# Point mutations in a nanobody designed against a phage tail protein

Target sequence: MIKINGNEILKQPTSYNDDPETIKTDSFAIDGTIERQKYPDKKRVKLSYDRATPELVRYFKDLENQAQITFENNESVWGLLSFTGLITDFSVSEYRRGGDLLTELDVTIREF

Starting nanobody (VHH) sequence: EVQLVESGGGLVQAGGSLRLSCVASGITDGLKIMAWYRQPPGNERDWVATIKNDYINYADSVKGRFTVSRDNAKNTLYLQMNSLEPEDTATYYCWDFDREIWGQGTLVTVSS

Modelled complex:
Amino acid sequence: MIKINGNEILKQPTSYNDDPETIKTDSFAIDGTIERQKYPDKKRVKLSYDRATPELVRYFKDLENQAQITFENNESVWGLLSFTGLITDFSVSEYRRGGDLLTELDVTIREF
Amino acid sequence: EVQLVESGGGLVQAGGSLRLSCVASGITDGLKIMAWYRQPPGNERDWVATIKNDYINYADSVKGRFTVSRDNAKNTLYLQMNSLEPEDTATYYCWDFDREIWGQGTLVTVSS
């Protein structure tokens, strides 16, 4: 079950990805050689919807306007996923299929 | 190419204040979602504060003592640190969420 701010998500995503993002930074050692520094992975979640209603778009728009949110998923392949962060990307795309206008929604949530 | 450069670190006695700056160069569309992190010696990089539009979130450990601000005309992010404690000793980094880049860091040392 996916929860945002302690509440069950309005609609299950069509596609879900929570693979951690590895962050690496190069620095110079005293002798001028390059040292690669590794930092702990930051949690990142991407939610994709291939058919988003106006209600669902508004739901995520309201969340995007918040300074922080909590994200939980107890059914992740990584076990219990829980973090505090914010929505960093929110995109709405419209396309036509057989004359119908369809709305795609992509949301990215990132740990502080 | 976008680069972030922190400055303003130094040695300060407990109870003192410092103001850090993070100047972003090579930016054409302004600063969006920015953050301050800190890395105490021998420890992982910890989140300090995030600024998104007009709202700012702080880690509990710094709330009420640290203030984030920005000058959009100069593409500069600031961290005002008051009532500094020895546990605030760390290298402070700014982070750009959209571009996923770190600055080089500036060292803050708080002596007893």
């Amino acid at each position: 079950m996916i929860k945002i701010n302690g509440n069950e998500i309005l609609k299950q995503p069509t596609s879900y990805n929570d693979d951690p993002e590895t962050i690496k930074t190069d620095s110079f050692a005293i002798d001028g050689t390059i040292e690669r520094q590794k930092y702990p992975d930051k949690k990142r979640v991407k939610l994709s919807y291939d058919r988003a209603t106006p209600e669902l778009v508004r739901y995520f728009k309201d969340l995007e306007n918040q300074a922080q949110i909590t994200f939980e998923n107890n059914e992740s392949v990584w076990g219990l996923l829980s973090f505090t962060g914010l929505i960093t990307d929110f995109s709405v795309s419209e396309y036509r299929r057989g004359g119908d206008l369809l709305t795609e929604l992509d949301v990215t949530i990132r740990e502080f | 190419e976008v680069q972030l450069v922190e400055s303003g670190g130094g040695l300060v006695q407990a109870g003192g204040s410092l103001r850090l700056s993070c100047v972003a160069s090579g930016i054409t569309d302004g600063l969006k979602i920015m953050a301050w992190y800190r890395q105490p010696p021998g420890n992982e990089r910890d989140w300090v504060a995030t600024i998104k539009n007009d709202y700012i979130n702080y880690a509990d450990s710094v709330k009420g003592r640290f203030t984030v601000s920005r000058d959009n005309a100069k593409n500069t992010l600031y961290l005002q640190m008051n009532s500094l404690e020895p546990e605030d000793t760390a290298t402070y980094y700014c982070w750009d969420f959209d571009r996923e880049i770190w600055g080089q860091g500036t060292l803050v040392t708080v002596s007893s």

The target is a tail protein, or possibly one domain of it, from an unclassified member of the Caudoviricetes. The site combines strand residues, including Ile23, Thr25, Tyr39, Leu86 to Asp89 and Arg110, with helical Glu64 and Asn65 and loop residues such as Gln66 to Gln68 and Phe112. Numbering is sequential along each chain and follows no antibody scheme.

All structures and binding outcomes here are computer predictions, not measurements. Each design adds one mutation to the template, meaning the best binder so far. The first template is the starting nanobody, which the model cannot place on the target with confidence.

## Design 1: I33L

Following I33L, the complex shows impaired predicted binding. This CDR1 mutation keeps the side chain's size and hydrophobicity but moves its branch one carbon away from the backbone. Neither version has a reliable pose, so no contact explains the decline.

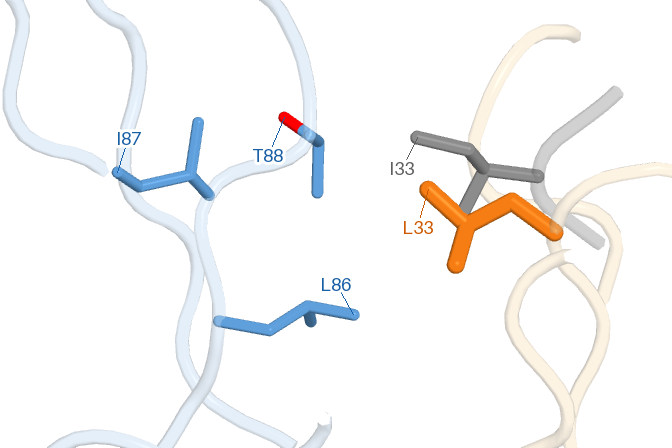
I33L near target Leu86, Ile87 and Thr88, with the old side chain in gray, the new one in orange and target residues in blue. Throughout, dashed lines are the polar contacts of just the one model drawn; the text follows the consensus of the predictions, so the two can differ.

## Design 2: W95G

W95G leaves predicted binding level with the template. Glycine removes the entire indole side chain from this CDR3 position. Since the binder is poorly placed with or without it, the tie says little about what Trp95 could offer in a defined complex.

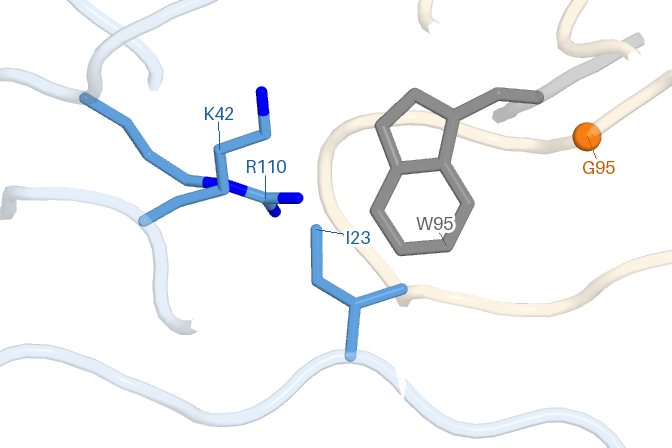
W95G with target Ile23, Lys42 and Arg110.

## Design 3: F97Q

Against the template, F97Q is predicted to bind worse. A flexible polar amide replaces an aromatic ring in CDR3. The loss of hydrophobic surface may be responsible, although both poses are too uncertain to show it.

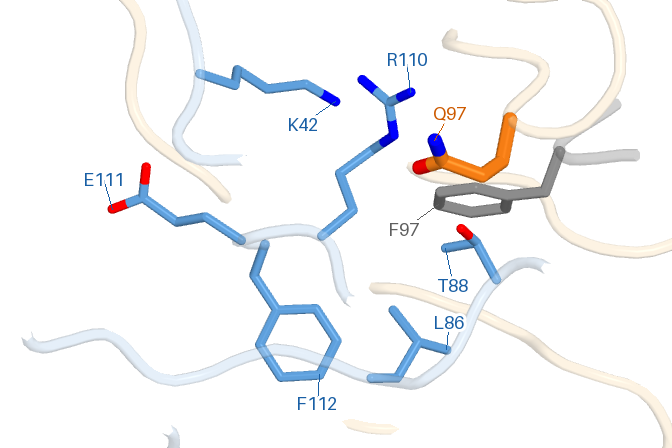
F97Q with target Lys42, Leu86, Thr88 and Arg110 to Phe112.

## Design 4: I33M

The computed consequence of I33M is weakened binding. Methionine keeps this CDR1 position nonpolar but is longer, unbranched and more flexible. No dependable pose emerges, though the leucine and methionine results together suggest that hydrophobicity alone is insufficient.

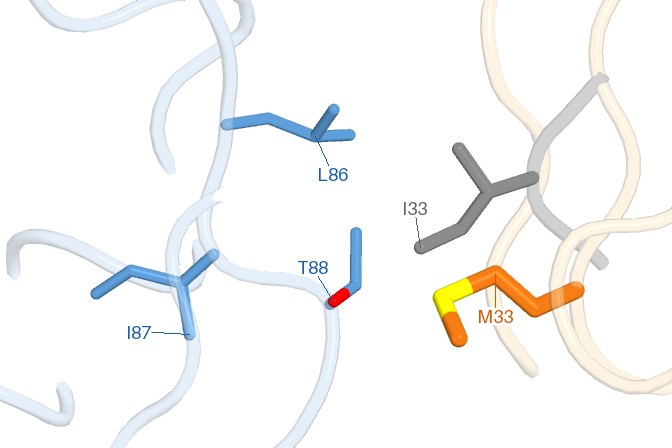
I33M with target Leu86, Ile87 and Thr88.

## Design 5: E100H

Adding E100H to the binder is expected to make binding weaker. The mutation trades a negative charge in CDR3 for a mostly neutral imidazole. The carboxylate may be useful, but neither complex is defined well enough to identify a partner for it.

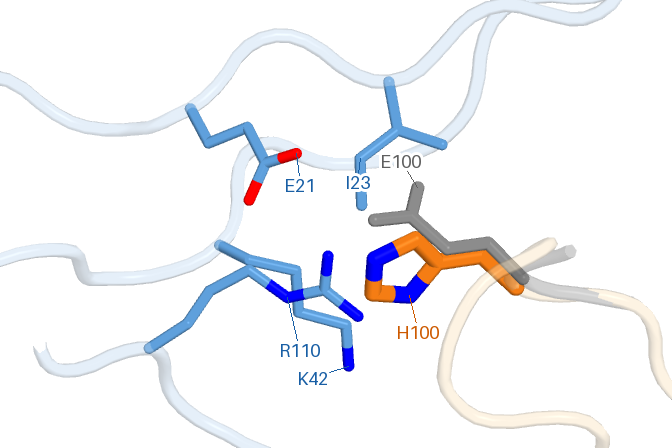
E100H with target Glu21, Ile23, Lys42 and Arg110, the old binder overlaid on the new pose.

## Design 6: I33T

The I33T variant is predicted to bind less tightly than the template. Threonine retains isoleucine's branching next to the backbone but is smaller and carries a hydroxyl. The pose is still unresolved, and branching alone appears insufficient too.

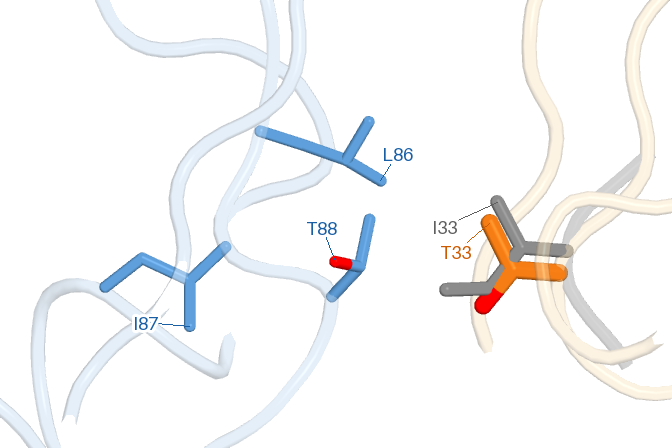
I33T with target Leu86, Ile87 and Thr88.

## Design 7: Y55F

Following Y55F, the modelled complex shows essentially unchanged binding. This CDR2 mutation removes a hydroxyl and keeps the aromatic ring. Placement is uncertain in both cases, so the hydroxyl does not seem to be what limits the binder.

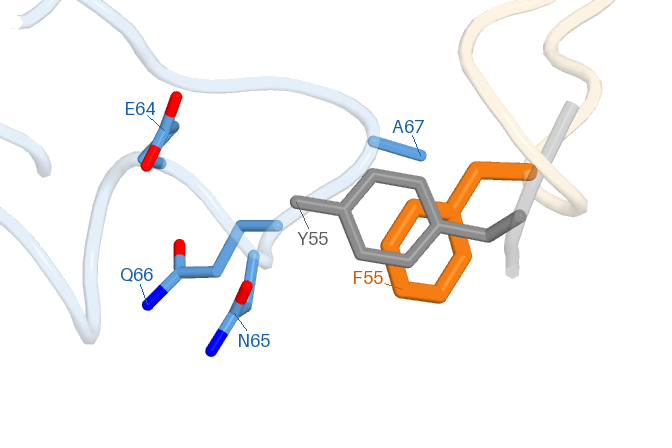
Y55F with target Glu64, Asn65, Gln66 and Ala67.

## Design 8: N57I

With N57I, computed binding stays flat relative to the template. A branched hydrocarbon replaces a hydrogen-bonding amide in CDR2, and neither gives a settled pose from which to read contacts.

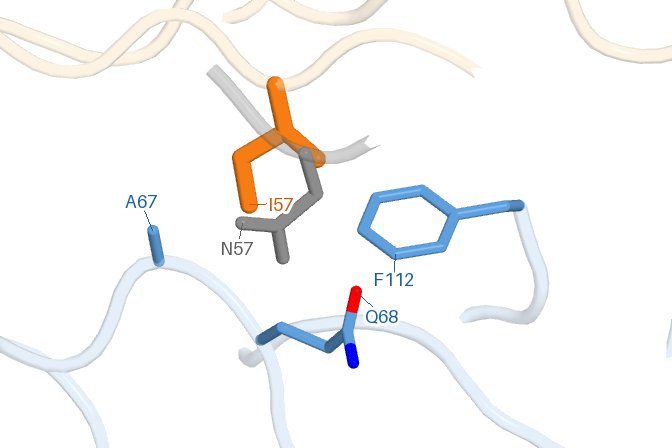
N57I with target Ala67, Gln68 and Phe112.

## Design 9: T50M

Compared with the template, T50M is worse in predicted binding. A long, flexible thioether replaces the short, hydroxyl-bearing threonine in CDR2. Without a credible pose for either, the cause remains open.

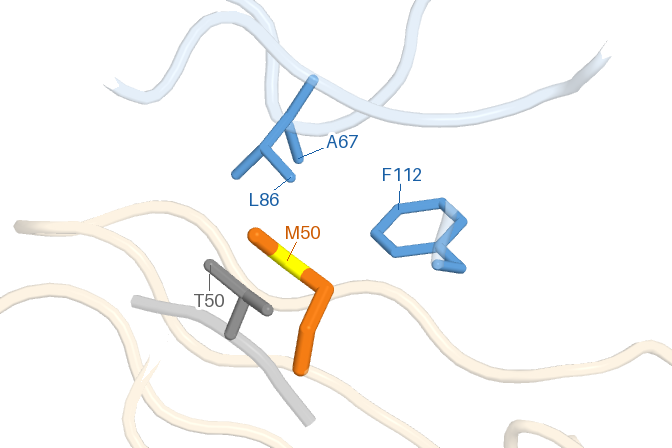
T50M with target Ala67, Leu86 and Phe112.

## Design 10: D98E

The expected consequence of D98E is preserved binding. The CDR3 side chain gains one methylene and keeps its negative charge, and the binder's position remains undetermined. The starting sequence is still the template.

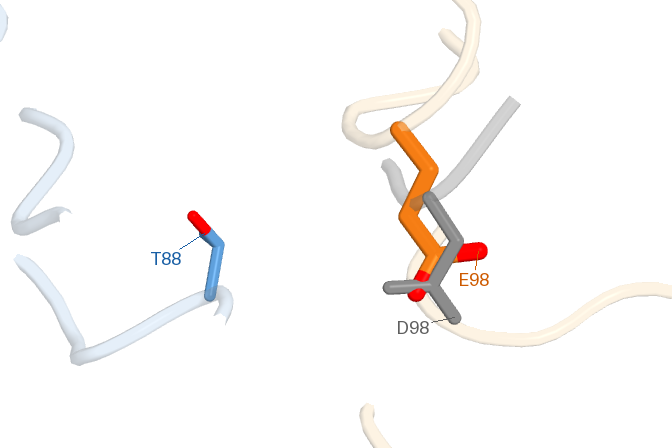
D98E with target Thr88.

## Design 11: Y55L

Adding Y55L to the binder is predicted to make binding tighter. Where the Tyr55 binder has no reliable placement, the mutant adopts a defined pose, with Leu55 of CDR2 resting against target Asn65, Gln66 and Ala67.

Since phenylalanine makes no difference here, the gain probably comes from exchanging a flat ring for a compact aliphatic group that fits where the target's helix runs into a loop. The Y55L design becomes the template.

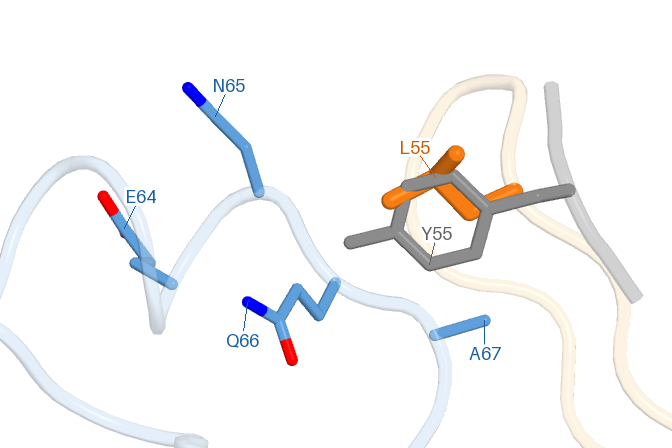
Y55L with target Glu64, Asn65, Gln66 and Ala67.

## Design 12: I33F

The I33F variant is expected to bind far less tightly than the new template. In that template, Ile33 lies against the target's strand residue Thr88, whereas with phenylalanine the defined pose disappears. A rigid aromatic ring plausibly fails to fit the space that isoleucine occupies.

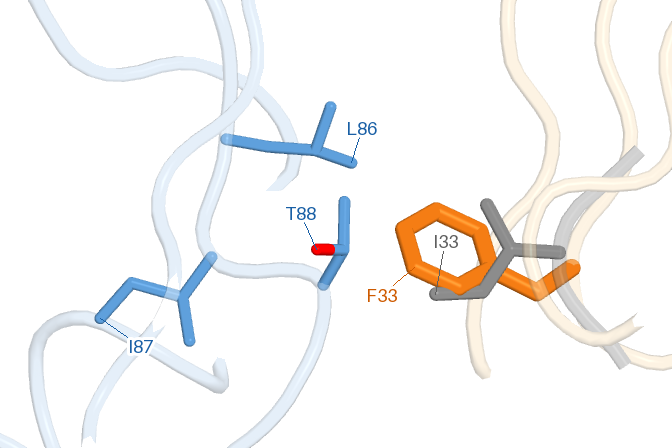
I33F with target Leu86, Ile87 and Thr88.

## Design 13: I33S

Following I33S, the complex shows severely impaired predicted binding. Small, polar serine gives up the hydrocarbon that meets target Thr88, and the pose again becomes unreliable. Larger, smaller and similarly sized replacements all fare worse, which suggests a need for isoleucine's particular shape and nonpolar character.

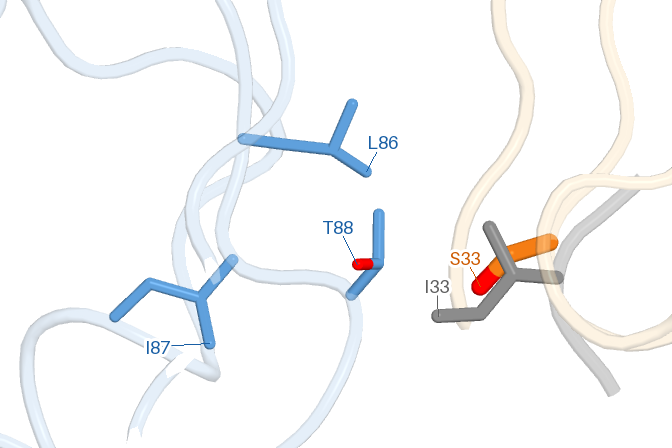
I33S with target Leu86, Ile87 and Thr88.

## Design 14: T50W

T50W keeps modelled binding about level with the template. Thr50 touches only target Phe112. Trp50 retains that contact, reaches Ala67 and Leu86, and hydrogen bonds to the Ala67 backbone.

The pose also shifts. Binder Trp47 gains contact with target Ala67 and a hydrogen bond to Gln68, while binder Tyr37 leaves target Lys42. Binder Lys52 now lies against target Glu64 but loses its hydrogen bond to that residue's backbone and its contact with Leu86. Gains and losses appear to cancel, and the template keeps Thr50.

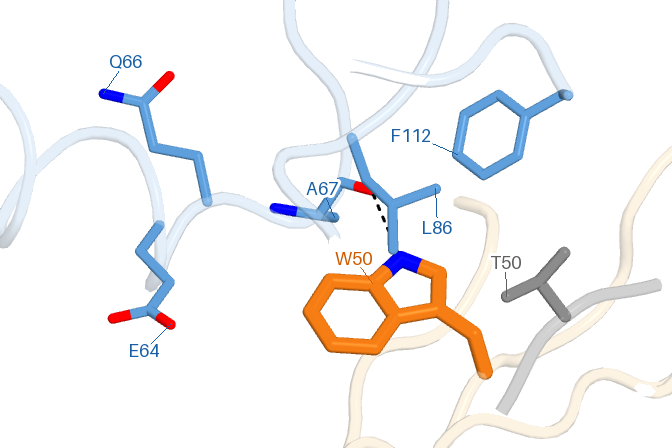
T50W with target Glu64, Gln66, Ala67, Leu86 and Phe112.

## Design 15: L55I

Relative to the template, L55I comes out worse in predicted binding. Leu55 covers target Asn65, Gln66 and Ala67, but its isomer yields no trustworthy pose. Branching closer to the backbone may spoil the fit or alter the conformation of CDR2.

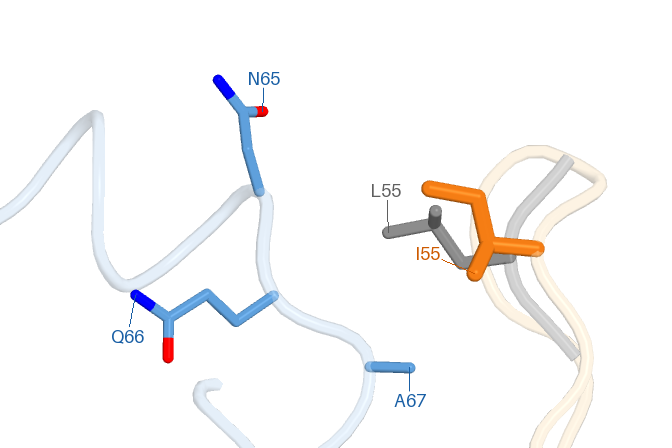
L55I with target Asn65, Gln66 and Ala67, the variant overlaid on the template's pose.

## Design 16: L55W

The predicted consequence of L55W is weakened binding. With an indole in place of the leucine that meets target Asn65 to Ala67, the binder can no longer be placed reliably. Together with the tyrosine and phenylalanine results, this suggests that aromatic rings suit the patch poorly.

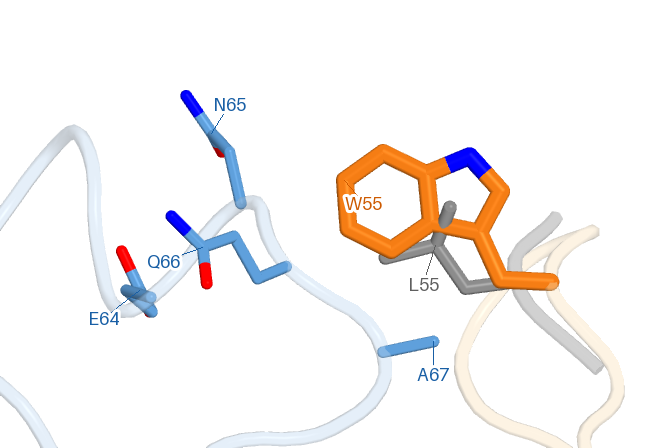
L55W with target Glu64, Asn65, Gln66 and Ala67.

## Design 17: N53R

Adding N53R to the binder is expected to tighten binding. Asn53 in CDR2 makes no consistent contact with the target, whereas Arg53 forms a salt bridge with Glu64 and a hydrogen bond to Asn65. Neighboring binder Lys52 also gains packing against Glu64.

Arginine's length and positive charge probably let it engage a polar helical patch beyond asparagine's reach. The template now carries Y55L+N53R.

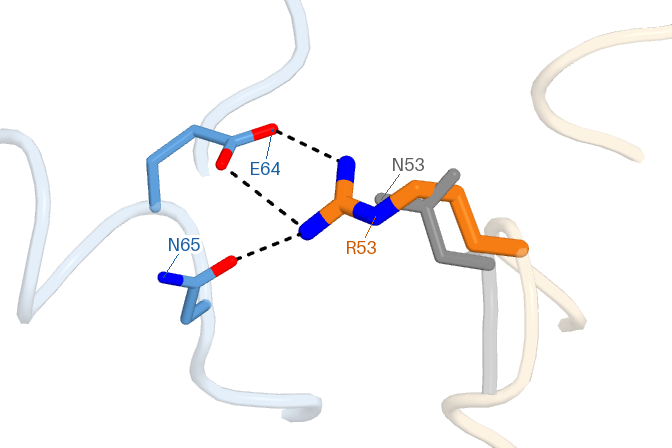
N53R with target Glu64 and Asn65.

## Design 18: L55I

The L55I variant, now made alongside Arg53, is predicted to bind less tightly than the template. This time the pose holds, and Ile55 touches target Asn65 and Ala67 just as Leu55 does in this template. However, binder Thr50 loses contact with target Phe112. The altered branching may therefore act indirectly, by changing how CDR2 sits on the target. Leu55 stays.

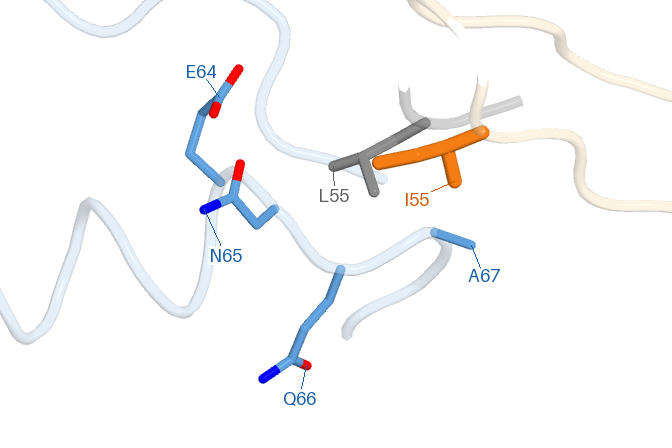
L55I with target Glu64, Asn65, Gln66 and Ala67.

## Design 19: N57S

Following N57S, the complex shows improved predicted binding. Asn57 hydrogen bonds to target Gln68, and Ser57 keeps such a bond while adding contact with Ala67. The shorter polar side chain may let CDR2 settle closer to the target loop. Isoleucine, which cannot form the bond, brought no gain here, although it was tried in a binder without a defined pose. N57S is retained.

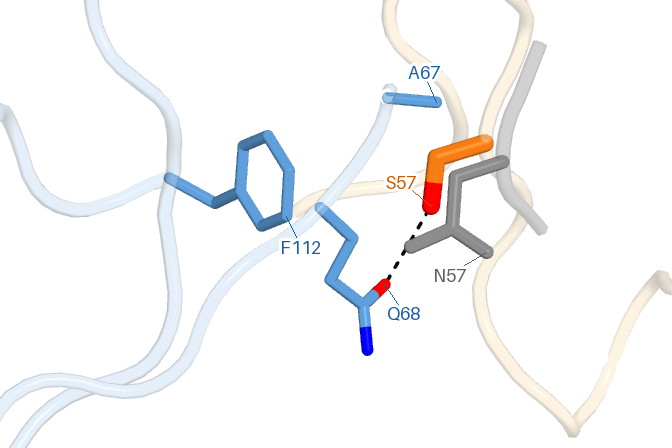
N57S with target Ala67, Gln68 and Phe112.

## The Y55L+N53R+N57S nanobody

The best design carries Y55L+N53R+N57S, all in CDR2. It is predicted to bind far better than the starting nanobody, and its interface is modelled with confidence.

Final sequence: EVQLVESGGGLVQAGGSLRLSCVASGITDGLKIMAWYRQPPGNERDWVATIKRDLISYADSVKGRFTVSRDNAKNTLYLQMNSLEPEDTATYYCWDFDREIWGQGTLVTVSS

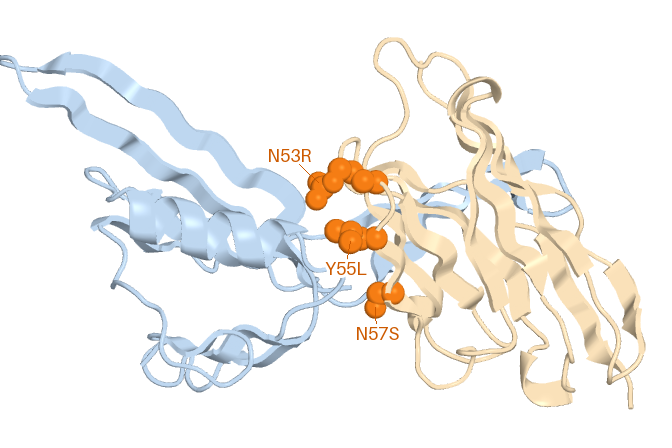
The whole final complex, with the target in pale blue, the binder in pale orange and the mutated side chains as orange spheres.

## What the target wants from a binder

The predictions favor a CDR2 matched to the target stretch from Glu64 to Gln68. Leucine at binder position 55 covers Asn65 to Ala67, a long cationic side chain at 53 engages Glu64 and Asn65, and a small hydrogen-bonding one at 57 meets Ala67 and Gln68. Binder Lys52, never varied, adds a second salt bridge to Glu64, hydrogen bonds to the Glu64 and Ile87 backbones, and contacts Leu86.

Elsewhere, the favored design keeps its original residues. Binder Ile33 rests on target Thr88, while binder Tyr37, Trp47 and Thr50 gather around target Phe112. In CDR3, Phe97 lies against target Leu86 and Arg110, and Glu100 forms a salt bridge with Arg110, which may explain the preference for an aromatic and an acid at these positions. Binder Trp95, Trp102, Glu44 and Arg45 extend the interface to target Ile23, Thr25, Pro40 and Tyr39, respectively. Binder Asp98 and Glu100 sit near the like charges of target Asp89 and Glu21, but no design shows a benefit from changing either.

The predictions argue against replacing Ile33, against aromatic rings or isoleucine at 55, and against glutamine at 97, histidine at 100 or methionine at 50. Tryptophan at 50 rearranges contacts without a net gain. Overall, they favor closely fitting side chains and complementary charge over added bulk.